# Antibody substitutions against a DUF3139 domain-containing protein

The target is a DUF3139 domain-containing protein from the Bacillus cereus group.

Target sequence: MDRDSWIKGTLITICVMLGSVSCYFIYSKGRSADAAIIESYKQEAKIKENNQVEQYKLVADKLQTQVDKVIIEDIEDYKKVISDKGMYKLTLLYDDTGRLKDIDTIEKIN

Starting Fv, numbered sequentially along each chain: VH: QVQLVQSGAEVKKPGASVKVSCKASGYTRHSYIVNWVRQAPGQGLEWMGEIVFNSGTTYYDEKFQGRVTMTRDTSISTAYMELSRLRSDDTAVYYCARYFSYKDGNRLYWGQGTTVTVSS VL: DIQMTQSPSFLSASVGDRVTITCRASQSISIYLAWYQQKPEKAPKRLIYKASTLQSGVPSRFSGSGSGTEFTLTISSLQPEDFATYYCQQYNSNPKTFGQGTKLEIK

Co-folded model of the target and the binder:
Amino acid sequence: MDRDSWIKGTLITICVMLGSVSCYFIYSKGRSADAAIIESYKQEAKIKENNQVEQYKLVADKLQTQVDKVIIEDIEDYKKVISDKGMYKLTLLYDDTGRLKDIDTIEKIN
Amino acid sequence: QVQLVQSGAEVKKPGASVKVSCKASGYTRHSYIVNWVRQAPGQGLEWMGEIVFNSGTTYYDEKFQGRVTMTRDTSISTAYMELSRLRSDDTAVYYCARYFSYKDGNRLYWGQGTTVTVSS
Amino acid sequence: DIQMTQSPSFLSASVGDRVTITCRASQSISIYLAWYQQKPEKAPKRLIYKASTLQSGVPSRFSGSGSGTEFTLTISSLQPEDFATYYCQQYNSNPKTFGQGTKLEIK
């Protein structure tokens, strides 16, 4: 139930009693786990950033226009496209890593 | 709900071609990714490539580049994998697997497999 | 291409045992690793994706862990229906690649 809090409290107490060498080993293990988690978040952030650029390229290509003539806004369950070719309701296809692969649906809005 | 039905078993001579089909039934309004995976007798799984169903965009493993062609017919919800210049070591079970992406869930469906035997 | 190496290639175990299968990638694949179970003459079944996310309908005795290059599949209490061949697969980058498989046999 509250095992993590109990474990952390116990580790701090042991650390104080055993000295800095023992603290270094415990800290190093925790730091290694944190580094792996941080690296995972960096990878996800990079994927999301690339998707932002790629979605404009996909939409511009589909509408036969230029990227700088397209605006994409996030609306709850879909994206709203505003362009020189009109306005559209857009959803995107992603793979299991979250990388953008294609347009899922694109429908013109009156 | 979604079922993937592959074409039947095939026996081929070396040098021939085979075209395996993978038909989806059920709701297929959305785009998806079709993966092709094969397994030689007594061997492991081998990824061959993928096709994005709506756009037709493909990615092939380099081992099969020049011999494999993945296509689809959107009107009948069917994906195809064609392997040319067949060799005896192309004898395998060929599977299609569809990544069916709704915004609210990831789903992976497998076909039943298609046995292709290449023998002289 | 990213090579995936599984160990062991064969594993003999009894019902009720705790079983661990490991998978090593030749380079970092972040968390983009899946575990598959395959029974004779059947299509593979995905058990786990994103290293640790359990596929819907898969029993909770299956668990996955790891990131980067080292990954594990654990079966906490082996059941008769778990005797099968297990594959890891990286899907971080194309071409997607499978490990060579681990055949889990009844002791």
């Amino acid at each position: 139930m509250d095992r993590d809090s109990w474990i952390k409290g116990t580790l701090i107490t042991i650390c104080v009693m055993l000295g800095s060498v023992s603290c270094y080993f415990i800290y190093s293990k925790g730091r290694s786990a944190d580094a792996a988690i941080i690296e995972s978040y960096k990878q996800e952030a990079k994927i999301k950033e690339n998707n932002q650029v790629e979605q404009y390229k996909l939409v511009a290509d589909k509408l036969q226009t230029q990227v700088d003539k397209v605006i994409i806004e996030d609306i709850e369950d879909y994206k709203k496209v505003i362009s020189d070719k009109g306005m559209y309701k857009l959803t995107l296809l992603y793979d299991d890593t979250g990388r953008l692969k294609d347009i899922d649906t694109i429908e013109k809005i009156n | 709900q979604v079922q993937l039905v592959q074409s039947g078993a095939e026996v081929k001579k070396p040098g021939a071609s085979v075209k395996v089909s993978c038909k989806a039934s059920g709701y297929t309004r959305h785009s998806y990714i079709v993966n092709w995976v094969r397994q030689a007798p007594g061997q492991g799984l081998e990824w061959m490539g993928e096709i994005v169903f709506n756009s037709g965009t493909t990615y092939y493993d380099e081992k099969f580049q020049g011999r494999v062609t993945m296509t689809r017919d959107t009107s009948i919800s069917t994906a195809y994998m064609e392997l040319s210049r067949l060799r005896s070591d192309d004898t395998a079970v060929y599977y299609c697997a569809r990544y069916f992406s709704y915004k609210d869930g990831n789903r992976l469906y497998w076909g039943q497999g298609t046995t292709v035997t290449v023998s002289s | 291409d990213i090579q995936m190496t599984q160990s062991p290639s064969f594993l003999s175990a009894s019902v009720g045992d705790r079983v661990t299968i490991t998978c090593r990638a030749s380079q970092s694949i972040s968390i983009y690793l899946a575990w598959y179970q395959q029974k004779p003459e059947k299509a593979p079944k995905r058990l786990i994706y994103k290293a640790s996310t359990l596929q819907s309908g898969v029993p909770s005795r299956f668990s996955g862990s790891g990131s980067g290059t080292e990954f594990t599949l654990t079966i906490s209490s082996l059941q008769p229906e778990d005797f099968a061949t297990y594959y890891c697969q990286q899907y971080n980058s194309n071409p997607k690649t499978f490990g060579q498989g681990t055949k889990l046999e009844i002791k």

All structures and binding outcomes here are computed predictions, not measurements.

## The VL loops

The first mutant has tyrosine in place of VL Ser30, a CDR-L1 residue that only grazes Ser40 and Gln43 on a target helix. Predicted affinity increases, and this becomes the parent sequence. The tyrosine rests against target Glu39 and Gln43, so its ring probably covers helix surface that serine can hardly reach.

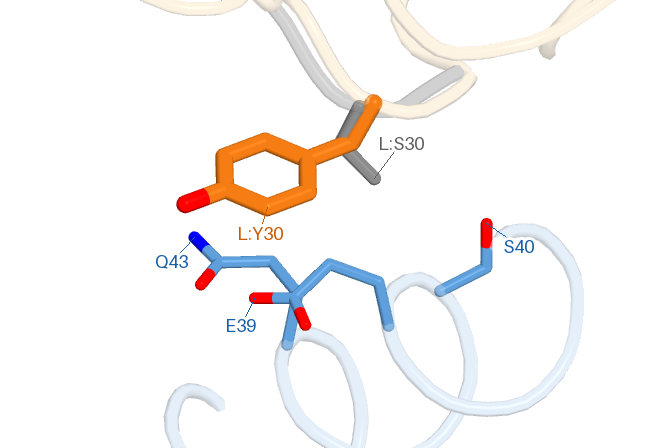
Tyrosine (orange) in place of VL Ser30 (gray), with target Glu39, Ser40 and Gln43 (blue). The close-ups each come from a single predicted structure, whose polar contacts are dashed; the text counts only contacts that most of the models share.

Next comes valine in place of VL Asn92, in CDR-L3, whose backbone hydrogen-bonds to target Arg99. The mutant scores below the parent sequence. The backbone bond survives, but packing is lost between VH Tyr99 and target Asp95 and between VL Tyr32 and target Ile47. The branched side chain may shift how the loops sit.

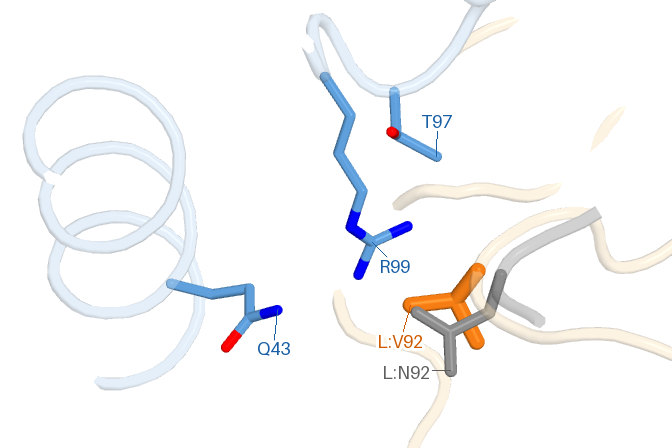
Valine in place of VL Asn92, with target Gln43, Thr97 and Arg99.

Glutamine in place of VL Tyr30 changes the side chain lying against target Glu39 and Gln43. The calculation disfavors it. Glutamine keeps only the Gln43 contact, and VL Tyr32 loses target Ile47, suggesting that a flexible chain covers the helix less well than a ring.

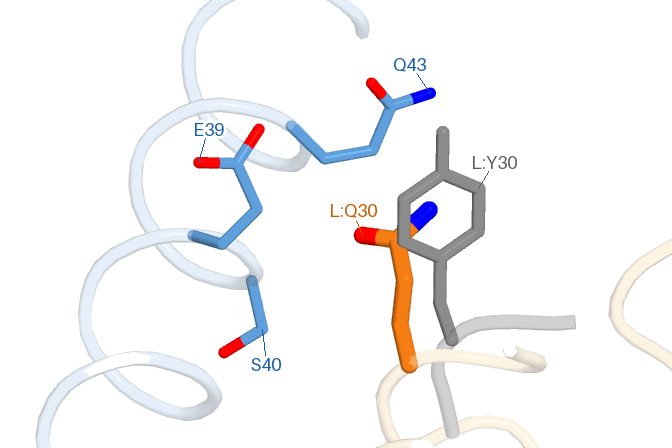
Glutamine in place of VL Tyr30, with target Glu39, Ser40 and Gln43.

Aspartate in place of VL Asn92 puts a charge on the residue whose backbone bonds to target Arg99. Predicted affinity decreases sharply. Yet aspartate keeps that bond and adds a salt bridge to Arg99 and a hydrogen bond to target Gln43. Elsewhere, VH Lys103 loses its salt bridge to target Asp77. Extra negative charge may be costly against this acidic site, whatever its local gains.

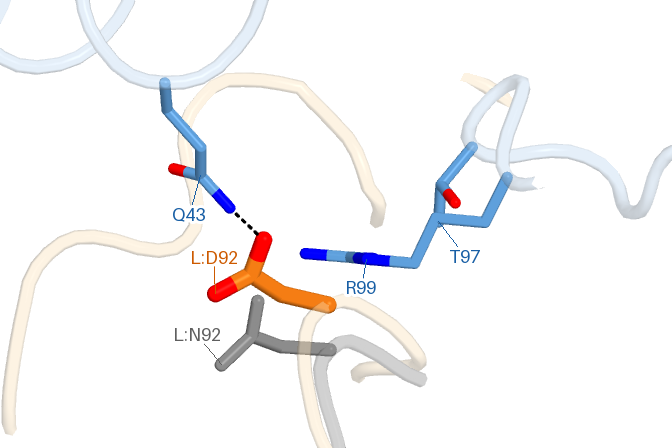
Aspartate in place of VL Asn92, with target Gln43, Thr97 and Arg99.

## Around target Leu93 and Lys101

A CDR-H1 mutant combines tyrosine in place of VH Ser31 with asparagine in place of VH Ile33. The serine hydrogen-bonds to target Asp102 and, through its backbone, Asp104; the isoleucine sits against target Leu93, Asp95 and Lys101. The pair scores far below the parent sequence. The complex cannot be modelled reliably, so neither substitution can be singled out.

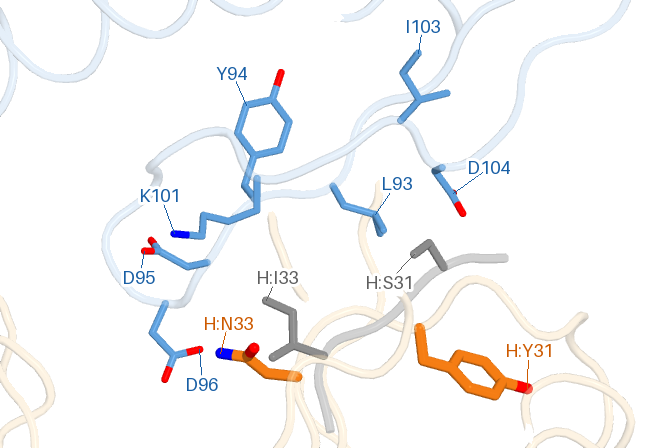
Tyrosine in place of VH Ser31 and asparagine in place of VH Ile33, with target residues including Leu93, Asp95, Lys101 and Asp104.

Serine in place of VH Tyr32 shrinks a CDR-H1 residue that only brushes target Leu93. The mutant is predicted to bind more tightly and becomes the parent sequence. Serine makes equally little contact, but hydrogen bonds appear from the VH Ser55 backbone to target Asp102 and from VH Ser101 to the target Tyr94 backbone. Less bulk may let neighbouring loops settle onto the strands.

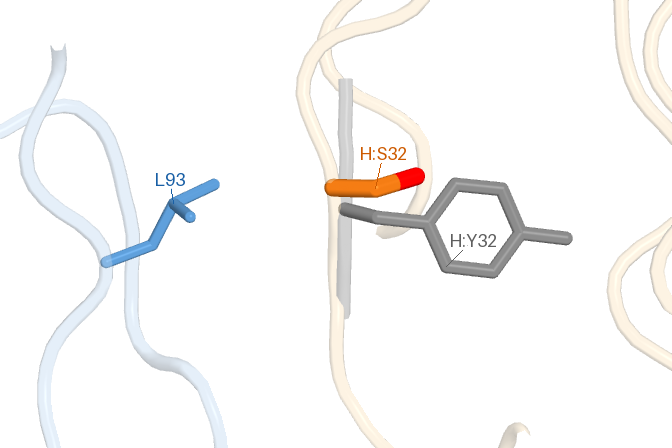
Serine in place of VH Tyr32, with target Leu93.

Tryptophan in place of VH Glu50 comes together with histidine in place of VL Tyr32. The CDR-H2 glutamate forms a salt bridge with target Lys101, and the tyrosine lies against target Ile47 and Thr97. The calculation strongly disfavors the pair. Tryptophan scarcely meets Lys101, and histidine keeps only Thr97. VL Tyr30 trades target Glu39 for a hydrogen bond to Glu44, and VL Asn92 loses target Arg99. Lost charge pairing and lost packing could both contribute.

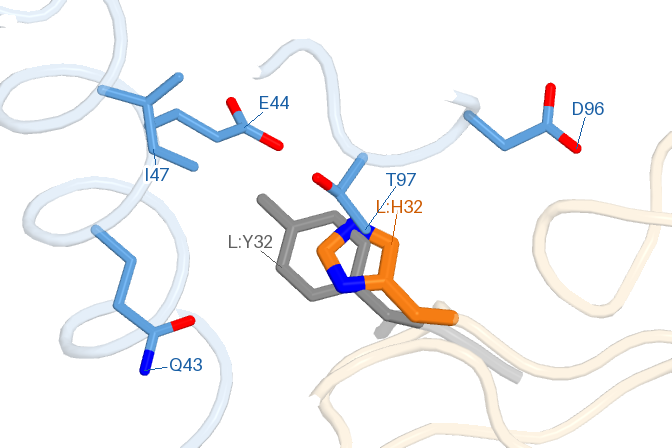
Histidine in place of VL Tyr32, with target Gln43, Glu44, Ile47, Asp96 and Thr97.

Methionine in place of VH Ser32 lengthens a side chain that skims target Leu93. This mutant is inferior by the score. Methionine reaches target Leu93, Tyr94, Asp95 and Lys101, but the VH Arg29 salt bridge to target Glu107, the VH Ser31 backbone bond to target Asp104 and VH Ile33's packing against Leu93 disappear. Its bulk seems to displace more useful contacts.

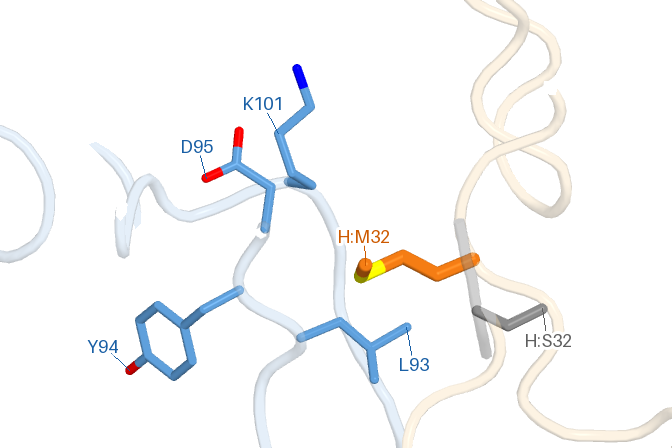
Methionine in place of VH Ser32, with target Leu93, Tyr94, Asp95 and Lys101.

With serine in place of VH Glu50, the salt-bridge partner of target Lys101, the antibody is predicted to bind far more weakly. No dependable binding arrangement emerges. Since both mutants lacking this glutamate fare badly, the charge pair is probably an anchor.

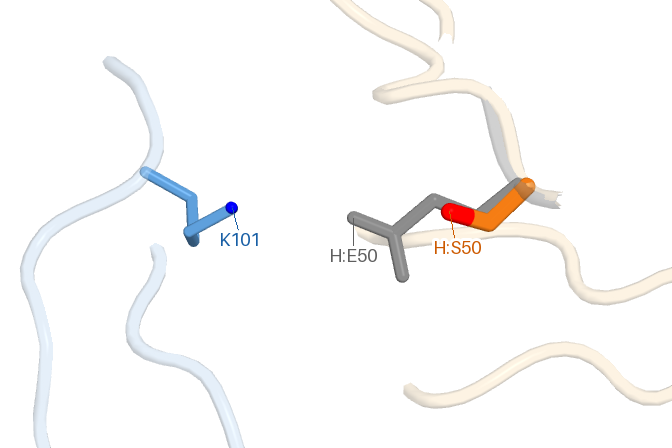
Serine in place of VH Glu50, overlaid on the parent's pose, with target Lys101.

## CDR-H3 and the target strands

The next mutant has asparagine in place of VH Arg29 and phenylalanine in place of VH Ser101. The CDR-H1 arginine pairs with target Glu107; the CDR-H3 serine contacts target Leu93 and Tyr94 and hydrogen-bonds to the latter's backbone. Predicted affinity decreases steeply. Asparagine finds no stable partner, while phenylalanine keeps the packing without the hydrogen bond. Bonds around target Asp102 and Asp104 also rearrange, and this mutant alone cannot apportion the loss.

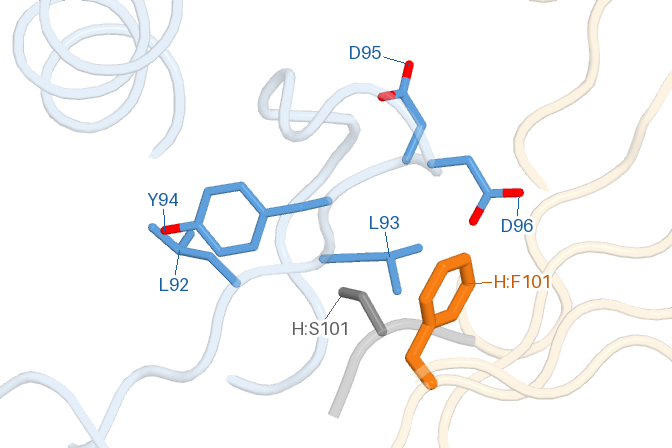
Phenylalanine in place of VH Ser101, with target Leu92 through Asp96.

Isoleucine in place of VH Tyr99 is paired with asparagine in place of VL Tyr49. The CDR-H3 tyrosine rests on target Asp95 and Asp96 and hydrogen-bonds to Asp96, which the VL framework tyrosine only grazes. The mutant scores above the parent sequence, and both substitutions carry forward. Neither new residue makes much contact, and VH Ser101 loses its packing against target Tyr94, but VH Asn106 gains hydrogen bonds to the backbone of target Tyr94 and Asp95. Smaller side chains may let CDR-H3 reseat, though their separate effects are unknown.

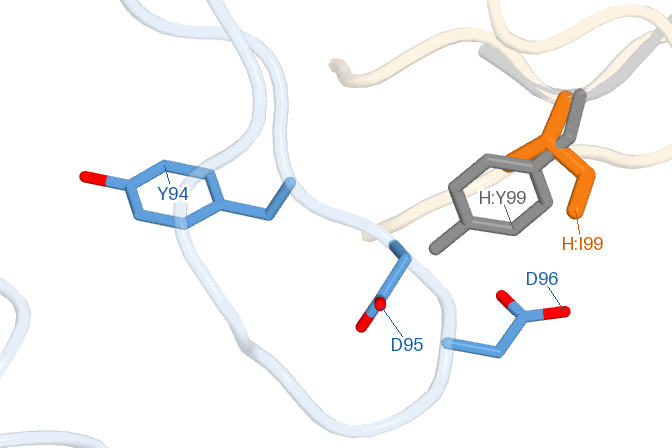
Isoleucine in place of VH Tyr99, with target Tyr94, Asp95 and Asp96.

Lysine in place of VH Asn54 and alanine in place of VH Ser101 alter residues that hydrogen-bond to the target backbone, at Asp104 and Tyr94 respectively. The pair is disfavored by the calculation. Lysine preserves its bond, but alanine only brushes target Leu92 and Leu93, and VH Asn106 loses its bond to target Asp95. The missing hydroxyl is a plausible cause, although it is not isolated here.

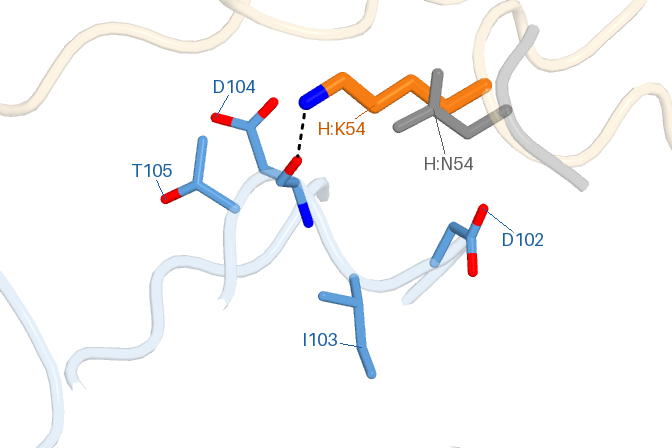
Lysine in place of VH Asn54, with target Asp102 through Thr105.

Phenylalanine in place of VH Ser101 now appears alone, where serine touches target Leu93 and bonds to the Tyr94 backbone. The mutant is far inferior by the score. The ring lies against target Leu93 and Asp95 but cannot supply that bond. VH His30 and the VH Ser31 backbone release target Asp104, which takes up other hydrogen bonds with VH Ser31 and VH Asn54. This substitution suffices for a large predicted loss, probably because the position needs a small hydrogen-bonding side chain.

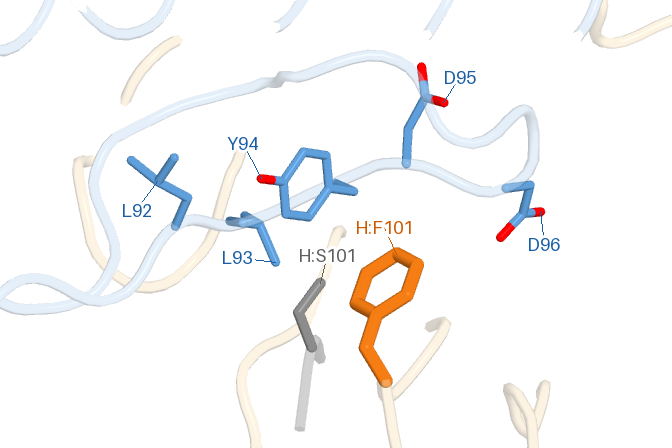
Phenylalanine alone in place of VH Ser101, with target Leu92 through Asp96.

## The edges and centre of the interface

Tyrosine in place of VH Arg29 changes the salt-bridge partner of target Glu107. Predicted affinity is essentially unchanged, and the parent sequence keeps arginine. Tyrosine gives up the bridge and only skims target Asp104, suggesting that this charge pair contributes little.

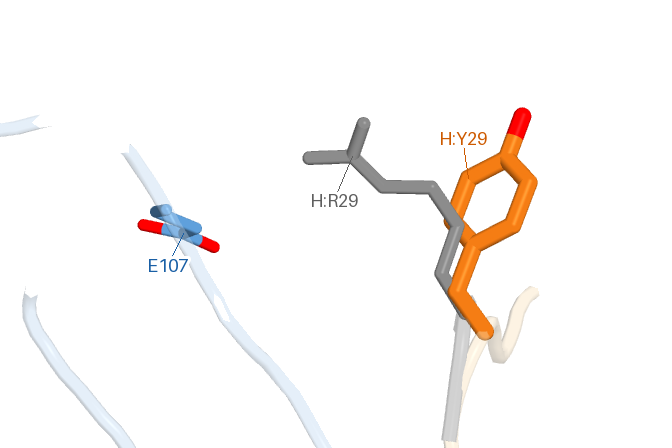
Tyrosine in place of VH Arg29, with target Glu107.

Another mutant carries phenylalanine in place of VH Lys103 and serine in place of VL Tyr30. The CDR-H3 lysine forms a salt bridge with target Asp77, and the tyrosine covers target Glu39, Ser40 and Gln43. The pair is predicted to bind much more weakly. Phenylalanine still touches Asp77 without pairing with its charge, and serine hardly reaches the helix. Serine has already scored below tyrosine here, and the lost bridge may add to the cost.

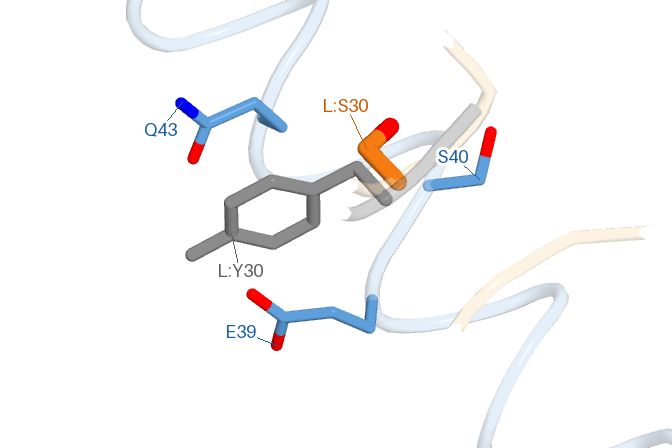
Serine in place of VL Tyr30, with target Glu39, Ser40 and Gln43.

Threonine in place of VH Ile33 alters the residue nestled against target Leu93, Asp95 and Lys101. It scores far below the parent sequence. Threonine makes only glancing contact with Leu93 and Lys101, and although VH Val52 now meets Lys101, VH His30 loses target Asp104. Isoleucine's larger nonpolar surface likely suits the leucine and the lysine's hydrocarbon stem.

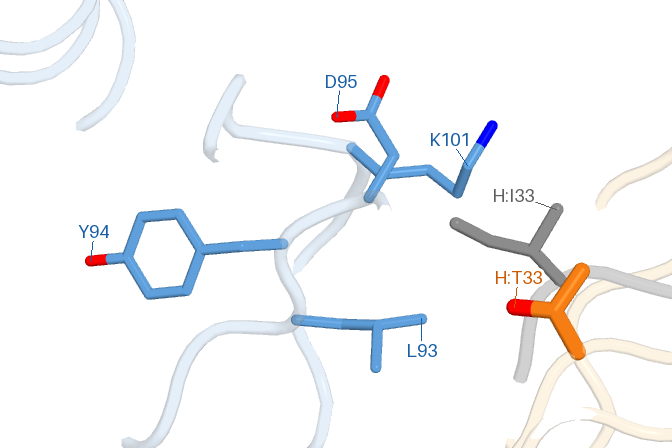
Threonine in place of VH Ile33, with target Leu93, Tyr94, Asp95 and Lys101.

Aspartate in place of VH Asn54 changes a CDR-H2 side chain that hydrogen-bonds to the target Asp104 backbone. Predicted affinity decreases greatly. The antibody's placement is too uncertain to read contacts from. Aspartate lacks the hydrogen-bond donor that asparagine and lysine share, and target Asp102 and Asp104 may repel it.

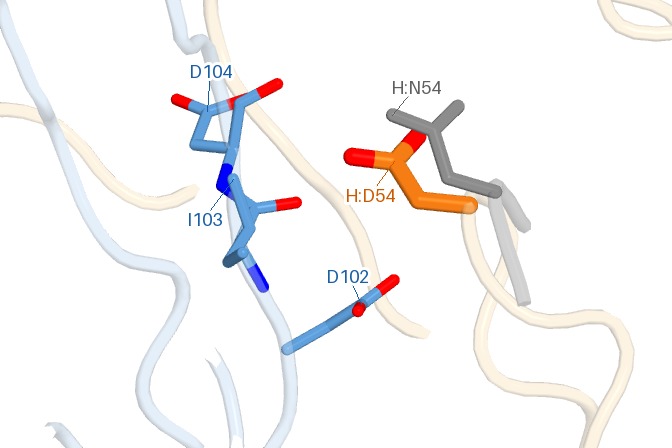
Aspartate in place of VH Asn54, overlaid on the parent's pose, with target Asp102, Ile103 and Asp104.

Methionine in place of VH Ser32 is combined with valine in place of VL Ile31. The serine lightly touches target Leu93, and the isoleucine grazes target Ser40 and Glu44. The calculation strongly disfavors this mutant. Methionine presses against target Leu93 and Tyr94, while valine only brushes Ser40. VH Ser101 and VH Asn106 lose their bonds to target Tyr94 and Asp95 respectively, and VH Lys103 loses packing against target Asp77. Crowding by methionine would fit its earlier result, but valine's share is unknown.

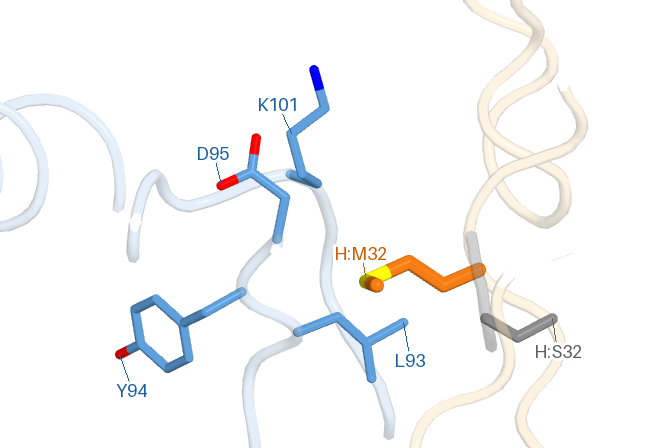
Methionine in place of VH Ser32, with target Leu93, Tyr94, Asp95 and Lys101.

## The whole interface

The best design scores far above the start, with a confidently predicted interface. It has tyrosine in place of VL Ser30, asparagine in place of VL Tyr49, serine in place of VH Tyr32 and isoleucine in place of VH Tyr99.

Final sequence: VH: QVQLVQSGAEVKKPGASVKVSCKASGYTRHSSIVNWVRQAPGQGLEWMGEIVFNSGTTYYDEKFQGRVTMTRDTSISTAYMELSRLRSDDTAVYYCARIFSYKDGNRLYWGQGTTVTVSS VL: DIQMTQSPSFLSASVGDRVTITCRASQSIYIYLAWYQQKPEKAPKRLINKASTLQSGVPSRFSGSGSGTEFTLTISSLQPEDFATYYCQQYNSNPKTFGQGTKLEIK

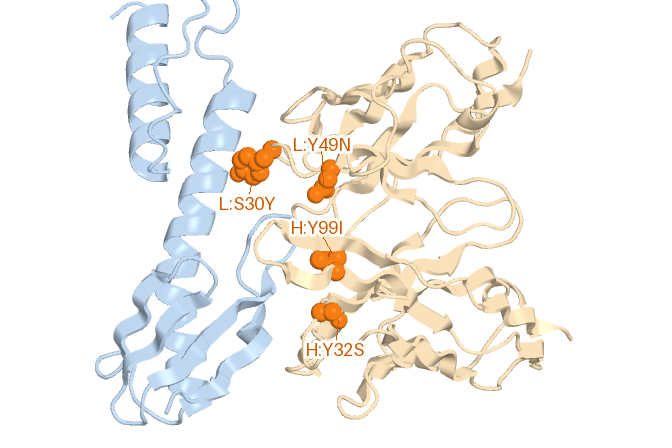
The final complex, with the target pale blue, the binder pale orange and side chains that differ from the start as orange spheres.

Along the target strands, the predictions favor a hydrophobic VH Ile33 against target Leu93 and an acidic VH Glu50 opposite target Lys101. Around these, they favor small polar side chains that bond to the target backbone: VH Asn54, VH Ser101 and VH Asn106. VH His30, VH Ser31 and VH Ser55 add bonds to target Asp104 and Asp102. A small residue is preferred at VH position 32, as is the joint replacement of the tyrosines at VH 99 and VL 49 with smaller side chains.

On the helix, the predictions favor an aromatic VL Tyr30, with VL Tyr32 and VL Tyr91 extending the packing toward target Thr97. The best model also pairs VH Lys103, VL Arg46 and VL Lys50 with target Asp77, Asp96 and Glu44 respectively, though none of these is tested alone. The VH Arg29 bridge appears dispensable.

The calculations argue against aspartate at VH 54 or VL 92, valine at VL 92, bulk at VH 32 or VH 101, a polar residue at VH 33 and removal of the charge at VH 50. A side chain that gains contacts of its own can still lower predicted affinity when contacts elsewhere are lost.